# A minibinder against a Streptomyces DUF4352 domain-containing protein

Target, the DUF4352 domain-containing protein: MGPPPHAQTARLAAATLVAATALTACGTRAPEDSVTTGQTLSPSAARTSAEGSRVVAFEDTFAYANGLKVKVTRPVAFTPSDTSLGHQPGHSPAAFTVTLTNGTGKSFGVSGVLVRVKAGEQGVPARQVFDSARGVGNPFTGTLAAGASGTSSFAFDIPANAMTKVDVEVRPDFGAAYYSVHWVGRPA

Starting binder, 68 residues: MLTAKEKRKARLEEIKKIIKIILVVAKKLKEVPGTDDDYEYFQEKIEYLEEYIKLFIKKAKKDLEDDD

Computed backbone of the complex, before any changes:
């Protein structure tokens, strides 16, 4: 019998500041208006803004209309351990974190989070590095209680000649409900 | 310094992570209609597993040859 779901949920909930209640943060307009978030997702504005607003600088947080938030840190070079899998010569492995903050008002399952990396101006796919000794490659598991945050560390094996531009794509779950968001920039 | 056995156990934990990802993806695709991108992601993870199993075996053989 695994750990009780309430115990897992309680620990996750205790780890977080309730960021979701501060949608507007200023109180000028009630956070009543997911329209502010919806304006970036309206059919016409979303098509223009969605491409622009779907590309985010590293360290910045993206908020979906339902209040789910995602942050990706700037990738940092790391040296894989002797027990890693996924690194090959001629590549420069880099690590980053992905943090989800559940502002949806309900429990959010995080096991379906998808992370991909492309690098260079041509968008060459990078292979994931799994390395428990370095704390990278642990998939998200379980659920986030409302208001809770969860973080996992990822590493990808970037071709050494493609380090000028890294594109980290995150989708919070499968299906059409969650479109991809890209954190793009030069690694640290 | 890790022994061959310790290295093998550590690398097996990495294989387990890839398998877990594949199993989660398979479960999700049974529960919801997948997009083309979801199925592409699934295929990608199966290819990773295949490749990483080969690498695991190669490294395990080398470590056993080098270890007491």
């Amino acid at each position: 019998m695994g750990p009780p779901p309430h115990a897992q949920t309680a620990r996750l909930a205790a780890a977080t500041l309730v960021a979701a209640t501060a949608l507007t943060a200023c109180g000028t307009r009630a956070p009543e208006d997911s329209v502010t978030t919806g304006q970036t997702l309206s059919p016409s504005a979303a098509r223009t803004s969605a491409e622009g607003s779907r590309v985010v600088a590293f360290e910045d947080t993206f908020a979906y209309a339902n209040g789910l938030k995602v942050k990706v840190t700037r990738p940092v070079a790391f040296t894989p351990s002797d027990t890693s899998l996924g690194h090959q010569p001629g590549h420069s492995p880099a690590a980053f974190t992905v943090t989800l903050t559940n502002g949806t008002g309900k429990s959010f399952g995080v096991s379906g989070v998808l992370v991909r990396v492309k690098a260079g101006e041509q968008g060459v796919p990078a292979r994931q590095v799994f390395d428990s000794a370095r704390g990278v490659g642990n998939p998200f598991t379980g659920t986030l209680a409302a208001g809770a945050s969860g973080t996992s560390s990822f590493a990808f094996d970037i071709p050494a000649n493609a380090m000028t531009k890294v594109d980290v794509e995150v989708r919070p779950d499968f299906g059409a409900a969650y479109y991809s968001v890209h954190w793009v920039g030069r690694p640290a | 310094m890790l022994t061959a056995k310790e290295k093998r156990k550590a690398r097996l934990e990495e294989i387990k992570k890839i398998i877990k990802i594949i199993l989660v993806v398979a479960k999700k695709l049974k529960e919801v209609p997948g997009t083309d991108d979801d199925y592409e992601y699934f295929q990608e993870k199966i290819e990773y597993l295949e490749e990483y199993i080969k690498l695991f075996i190669k490294k395990a053989k080398k470590d056993l040859e080098d270890d007491d």

The binder laid two helices across a site built mostly of loops and strands. The target offered nonpolar surface at Leu85, Phe130 and Phe174, polar groups around Ser132, and positive charge at Arg116, Arg127 and Arg171.

All structures and binding changes described here were predicted computationally, and none was confirmed by measurement. Each design was compared with the parent sequence, the best found up to that point.

## p.Lys16Glu

Following p.Lys16Glu, the complex was predicted to be about equally stable. This position in the binder's first helix made no lasting contact with the target as either lysine or glutamate, which probably explained its tolerance of a charge reversal. The parent sequence was kept.

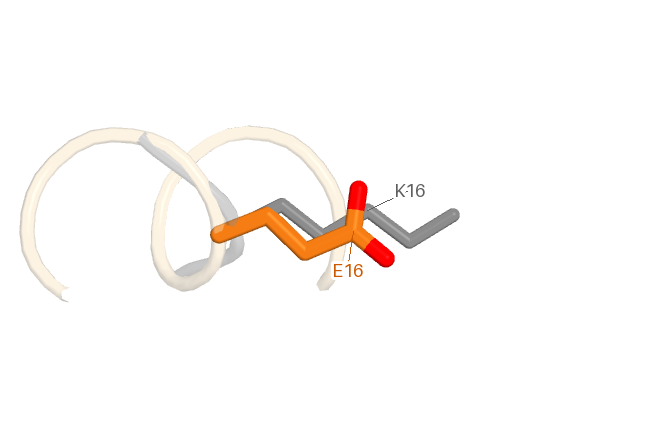
The p.Lys16Glu site, with no target residue near enough to draw; close-ups show the old side chain in gray, the new one in orange and target residues in blue. Only one of the repeated predictions is pictured each time, with dashes for its possible hydrogen bonds; the text counts only contacts that most of the models share.

## p.Glu14Met

For predicted binding, p.Glu14Met was strongly detrimental. In the first helix, Glu14 had rested against the target's Leu85 and Phe130 and hydrogen-bonded to the backbone of Asp131 and to both the backbone and side chain of Ser132. Methionine stayed beside Phe130, Asp131 and Ser132 but formed none of those bonds. The carboxylate's bonding apparently outweighed any repulsion from Asp131, and Glu14 was retained.

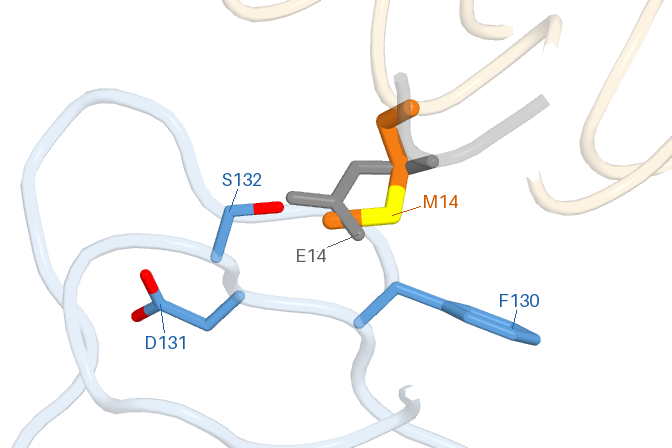
The p.Glu14Met mutation beside target Phe130, Asp131 and Ser132.

## p.Glu14Lys + p.Asp38Asn

With p.Glu14Lys + p.Asp38Asn, predicted affinity fell. Lys14 kept only a hydrogen bond to the side chain of target Ser132; unlike glutamate, lysine cannot accept bonds from backbone amides. In the second helix, Asn38 still touched the target's Phe174 and bonded to its Gly175 backbone, but lost the salt bridge to Arg171. The binder also shifted, giving up contacts with target Asp82 and Thr83. The cost could not be divided between the mutations, and neither was adopted.

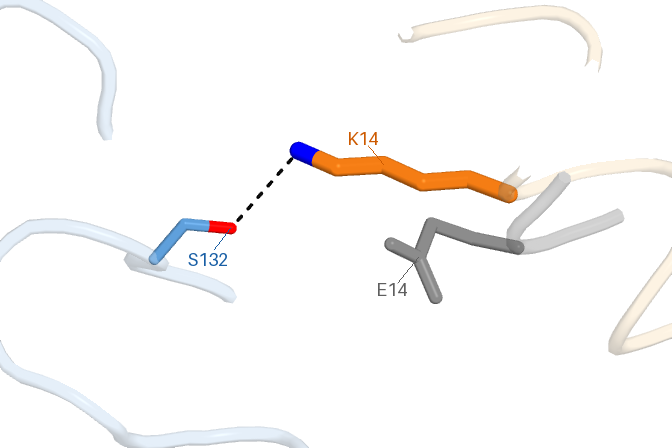
The p.Glu14Lys mutation beside target Ser132.

## p.Leu55Phe

Following p.Leu55Phe, the modelled complex was much less stable. Leu55, in the second helix, had leaned on the target's Leu85. Phenylalanine also reached Phe130, Asp131 and Ser132, the patch used by the binder's Glu14, while the binder moved and its first helix lost contacts with target Asp82 and Thr83. The ring was probably too bulky for the original arrangement, and the parent sequence stood.

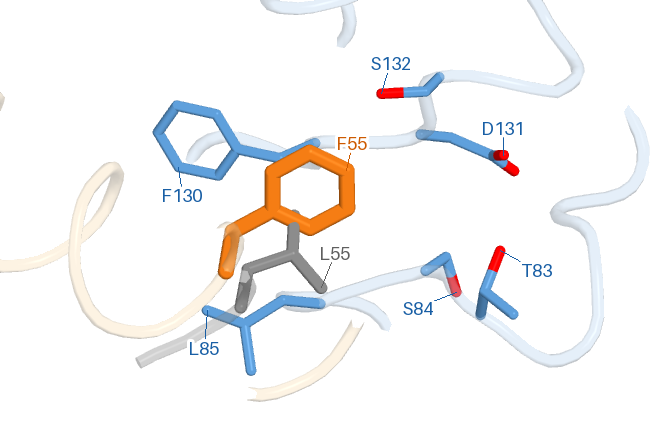
The p.Leu55Phe mutation near target Leu85, Phe130, Asp131 and Ser132.

## p.Tyr41Lys

For binding to the target, p.Tyr41Lys was predicted to be highly detrimental. Tyr41, in the second helix, had lain against the target's Leu114 and Arg116. Lysine preserved those contacts and added a salt bridge to Glu169 and a hydrogen bond to Ser180, but brought its positive charge close to Arg116 and Arg171. Repulsion and the loss of a broad aromatic face plausibly outweighed the new bonds. Tyr41 stayed.

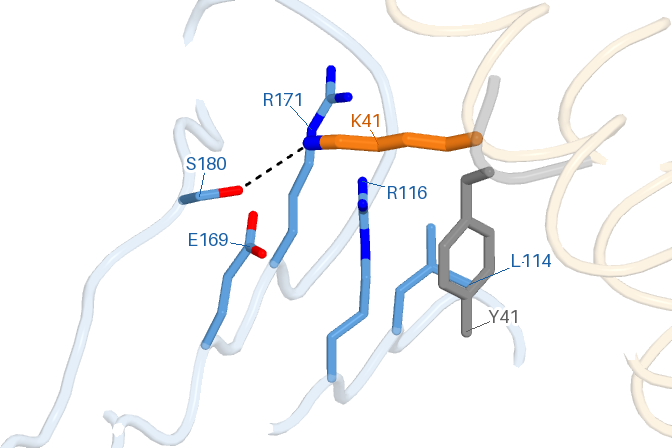
The p.Tyr41Lys mutation among target Leu114, Arg116, Glu169, Arg171 and Ser180.

## p.Ile15Arg + p.Glu51Asp

Through p.Ile15Arg + p.Glu51Asp, predicted affinity fell sharply. Ile15 in the first helix had touched the target's Leu85, and Glu51 in the second had formed a salt bridge with its Arg127. The variant could not be placed reliably on the target, so its new contacts were unknown. A charge beside leucine or a shortened acid could each have done harm, and both mutations were discarded.

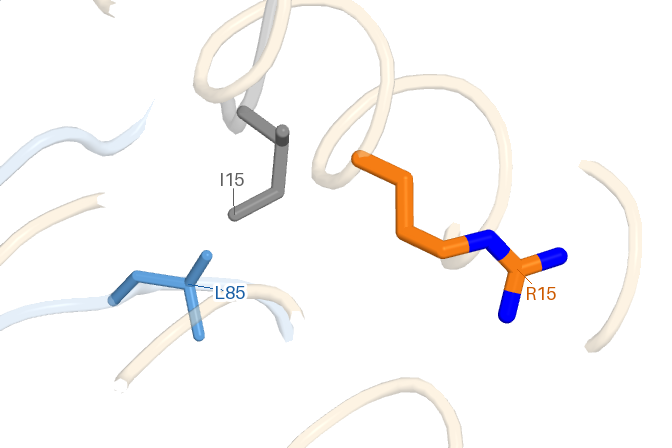
The p.Ile15Arg mutation near target Leu85, with the variant laid onto the earlier design's pose.

## p.Asp38Ser

Following p.Asp38Ser, the computed stability of the complex was essentially unchanged. Serine remained against the target's Phe174 but lost both the salt bridge to Arg171 and the hydrogen bond to the Gly175 backbone. Those bonds evidently contributed little on balance, which suggested, without proving, that position 14 had caused the decline in p.Glu14Lys + p.Asp38Asn. The parent sequence kept Asp38.

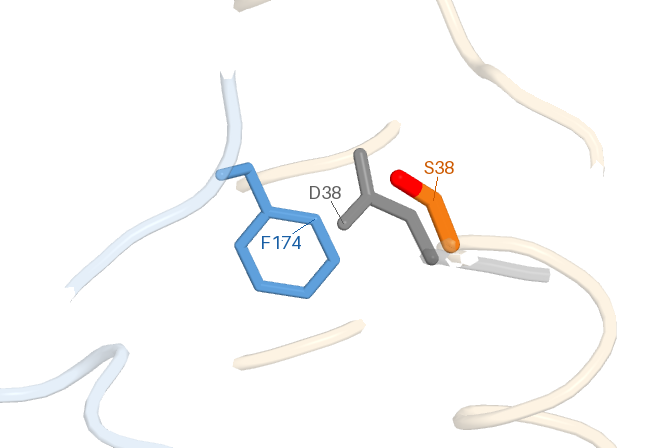
The p.Asp38Ser mutation beside target Phe174.

## p.Glu14Leu

For predicted binding, p.Glu14Leu was detrimental. Leucine touched every target residue that glutamate had, and Ser84 besides, but made no hydrogen bonds. As with methionine, the binder's Lys17 also lost its contacts with target Phe130, Val136 and Gly137. Nonpolar contact seemed a poor substitute for polar bonding here, although the contacts did not clearly explain why leucine cost less than methionine. The mutation was dropped.

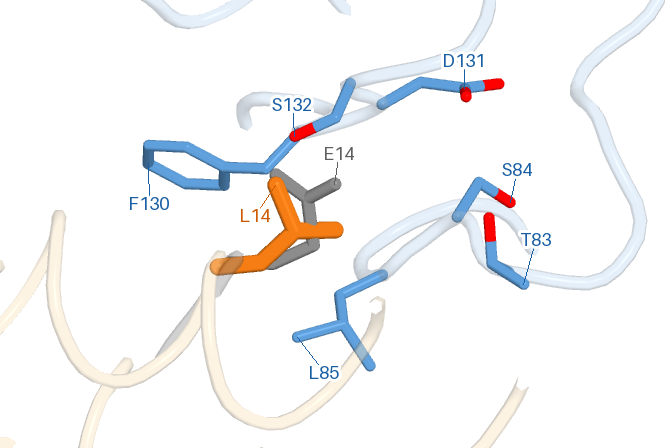
The p.Glu14Leu mutation near target Ser84, Leu85, Phe130, Asp131 and Ser132.

## p.Leu55Ala

With p.Leu55Ala, modelled affinity fell steeply. Where leucine had met the target's Leu85, alanine touched both Leu85 and Phe130, but only with the binder in a different pose. Since the larger phenylalanine had also moved the binder, the size of this side chain appeared to help set how it sat. Leu55 remained in the parent sequence.

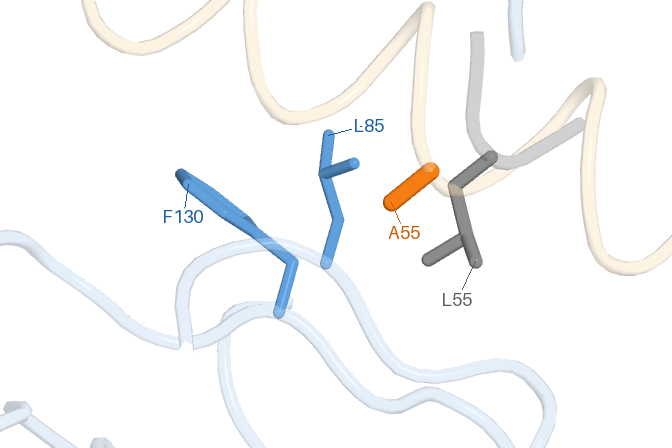
The p.Leu55Ala mutation beside target Leu85 and Phe130.

## p.Val24Pro + p.Glu40Ser

Following p.Val24Pro + p.Glu40Ser, the complex was expected to be about as stable as before. Proline preserved valine's contact with target Ser111, and although it usually strains a helix, no net penalty appeared from its placement in the first one. Glu40, in the second helix, had only grazed target Arg116, so little was lost when serine made no lasting contact. Neither mutation was carried forward.

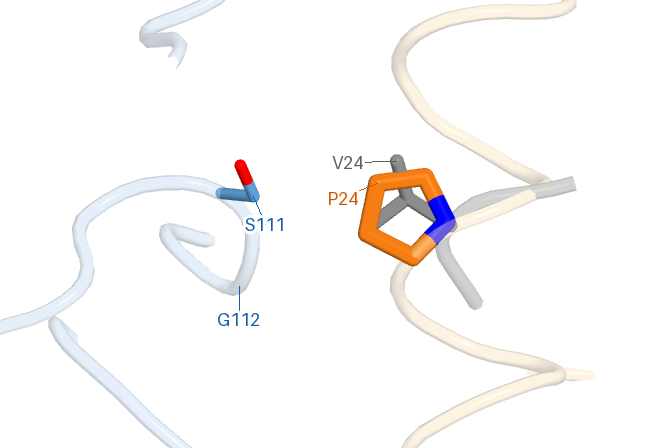
The p.Val24Pro mutation near target Ser111 and Gly112.

## p.Glu14Val + p.Lys59Gly

For binding, p.Glu14Val + p.Lys59Gly was predicted to be severely detrimental. Valine touched the target's Leu85 and Phe130 but no longer engaged Asp131 or Ser132. Lys59, in the second helix, had only brushed target Ser84 and Leu85, and glycine lost that contact. The result matched the other replacements of Glu14, but glycine could also have weakened its helix. The parent sequence was unchanged.

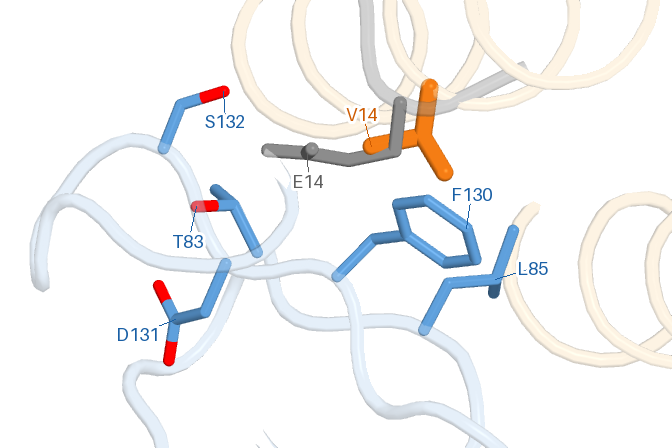
The p.Glu14Val mutation near target Leu85, Phe130, Asp131 and Ser132.

## p.Tyr48Arg

Through p.Tyr48Arg, the binder's predicted affinity rose. Tyr48, in the second helix, had rested against the target's Arg127, and arginine did likewise despite the like charge. The contacts did not explain the gain. Arginines can stack their flat guanidinium groups, and the binder's nearby Glu51 might have offset the repulsion, but this was conjecture. The design became the parent sequence.

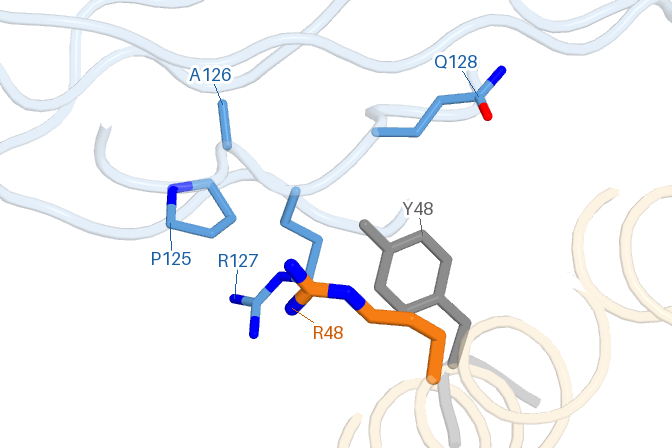
The p.Tyr48Arg mutation near target Pro125, Ala126, Arg127 and Gln128.

## p.Lys27Glu + p.Leu55Glu

Following p.Lys27Glu + p.Leu55Glu, the modelled complex was more stable. Position 27, in the first helix, had no persistent target contact before or after. Glu55 kept leucine's contact with target Leu85 and added a hydrogen bond to the Gly86 backbone, while the binder's Lys59 gained one to the backbone of target Ser84. Glutamate plausibly combined a suitable length with a useful polar tip, though its share of the gain was not isolated. Both mutations joined Arg48 in the parent sequence.

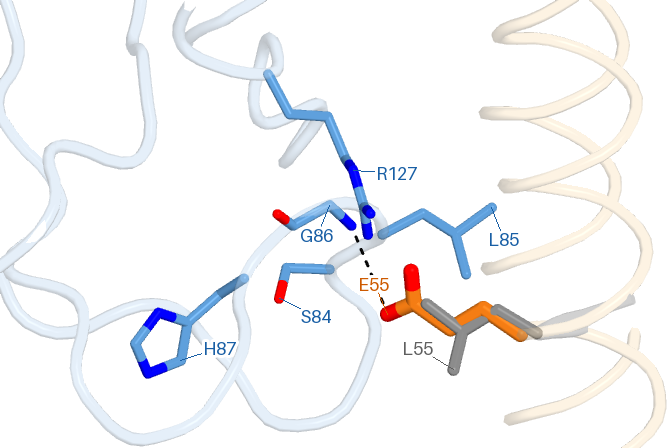
The p.Leu55Glu mutation near target Ser84, Leu85, Gly86, His87 and Arg127.

## p.Lys16Glu + p.Thr35Ile

For predicted binding, p.Lys16Glu + p.Thr35Ile was neutral. Position 16 again stayed clear of the target. In the loop between the binder's helices, Thr35 had touched target Gly175 and Ala176, and isoleucine extended this to Arg171. The added contact brought no evident benefit, and the parent sequence was kept.

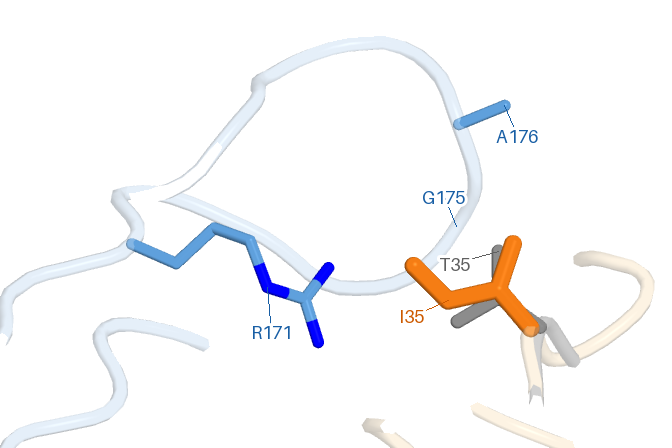
The p.Thr35Ile mutation beside target Arg171, Gly175 and Ala176.

## p.Glu55Ser

With p.Glu55Ser, predicted affinity fell greatly. Serine lost both the contact with target Leu85 and the hydrogen bond to Gly86, and the binder's Tyr52 also parted from Leu85. Like alanine, serine was probably too short to support this end of the interface. The comparison showed that position 55 still mattered, without separating glutamate's advantage over leucine from p.Lys27Glu. Glu55 was retained.

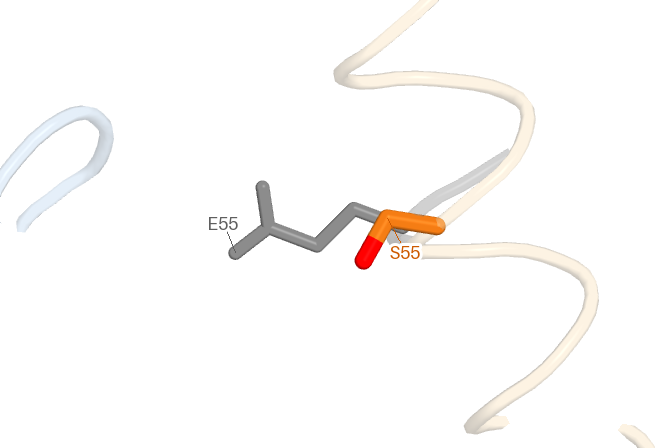
The p.Glu55Ser site, with no target residue near enough to draw.

## The resulting binder

The best design carried p.Lys27Glu + p.Tyr48Arg + p.Leu55Glu. It was predicted to bind better than the starting binder, and its interface was modelled with confidence.

Final sequence: MLTAKEKRKARLEEIKKIIKIILVVAEKLKEVPGTDDDYEYFQEKIERLEEYIKEFIKKAKKDLEDDD

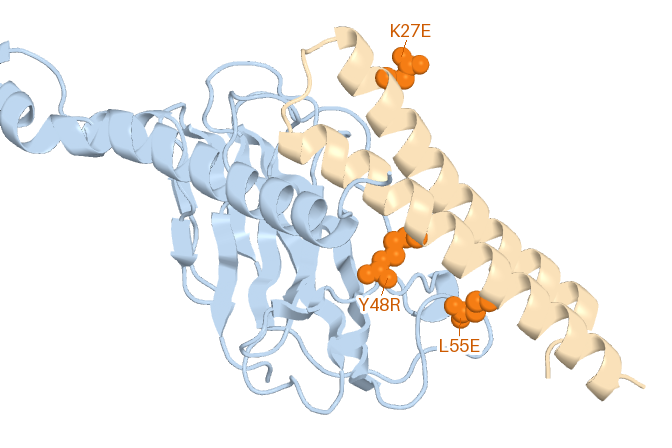
The whole final complex, with the target in pale blue, the binder in pale orange and the side chains that differ from the start as orange spheres.

## What the predictions favored

Binder positions 14, 41 and 55 most clearly carried the interface. The predictions favored glutamate at 14, hydrogen-bonded to target Ser132, and tyrosine over lysine at 41, against target Leu114 and Arg116. At 55 they favored a medium-length side chain touching target Leu85, with glutamate also bonding to Gly86 in the best design. At 48, beside target Arg127, they preferred arginine to tyrosine.

Ile15 and Glu51 were safest left alone, having been changed only together. Binder Ile18, Ile21 and Tyr52 covered target Phe130, and Val25 met Phe174, but these were never varied. Positions 16, 24, 35, 38 and 40 tolerated the changes made in the neutral designs.

The predictions argued against nonpolar residues at 14, lysine at 41, and either a bulky ring or a very short side chain at 55. They gave no reliable reward for extra contacts, particularly when these came with lost backbone hydrogen bonds or a displaced binder.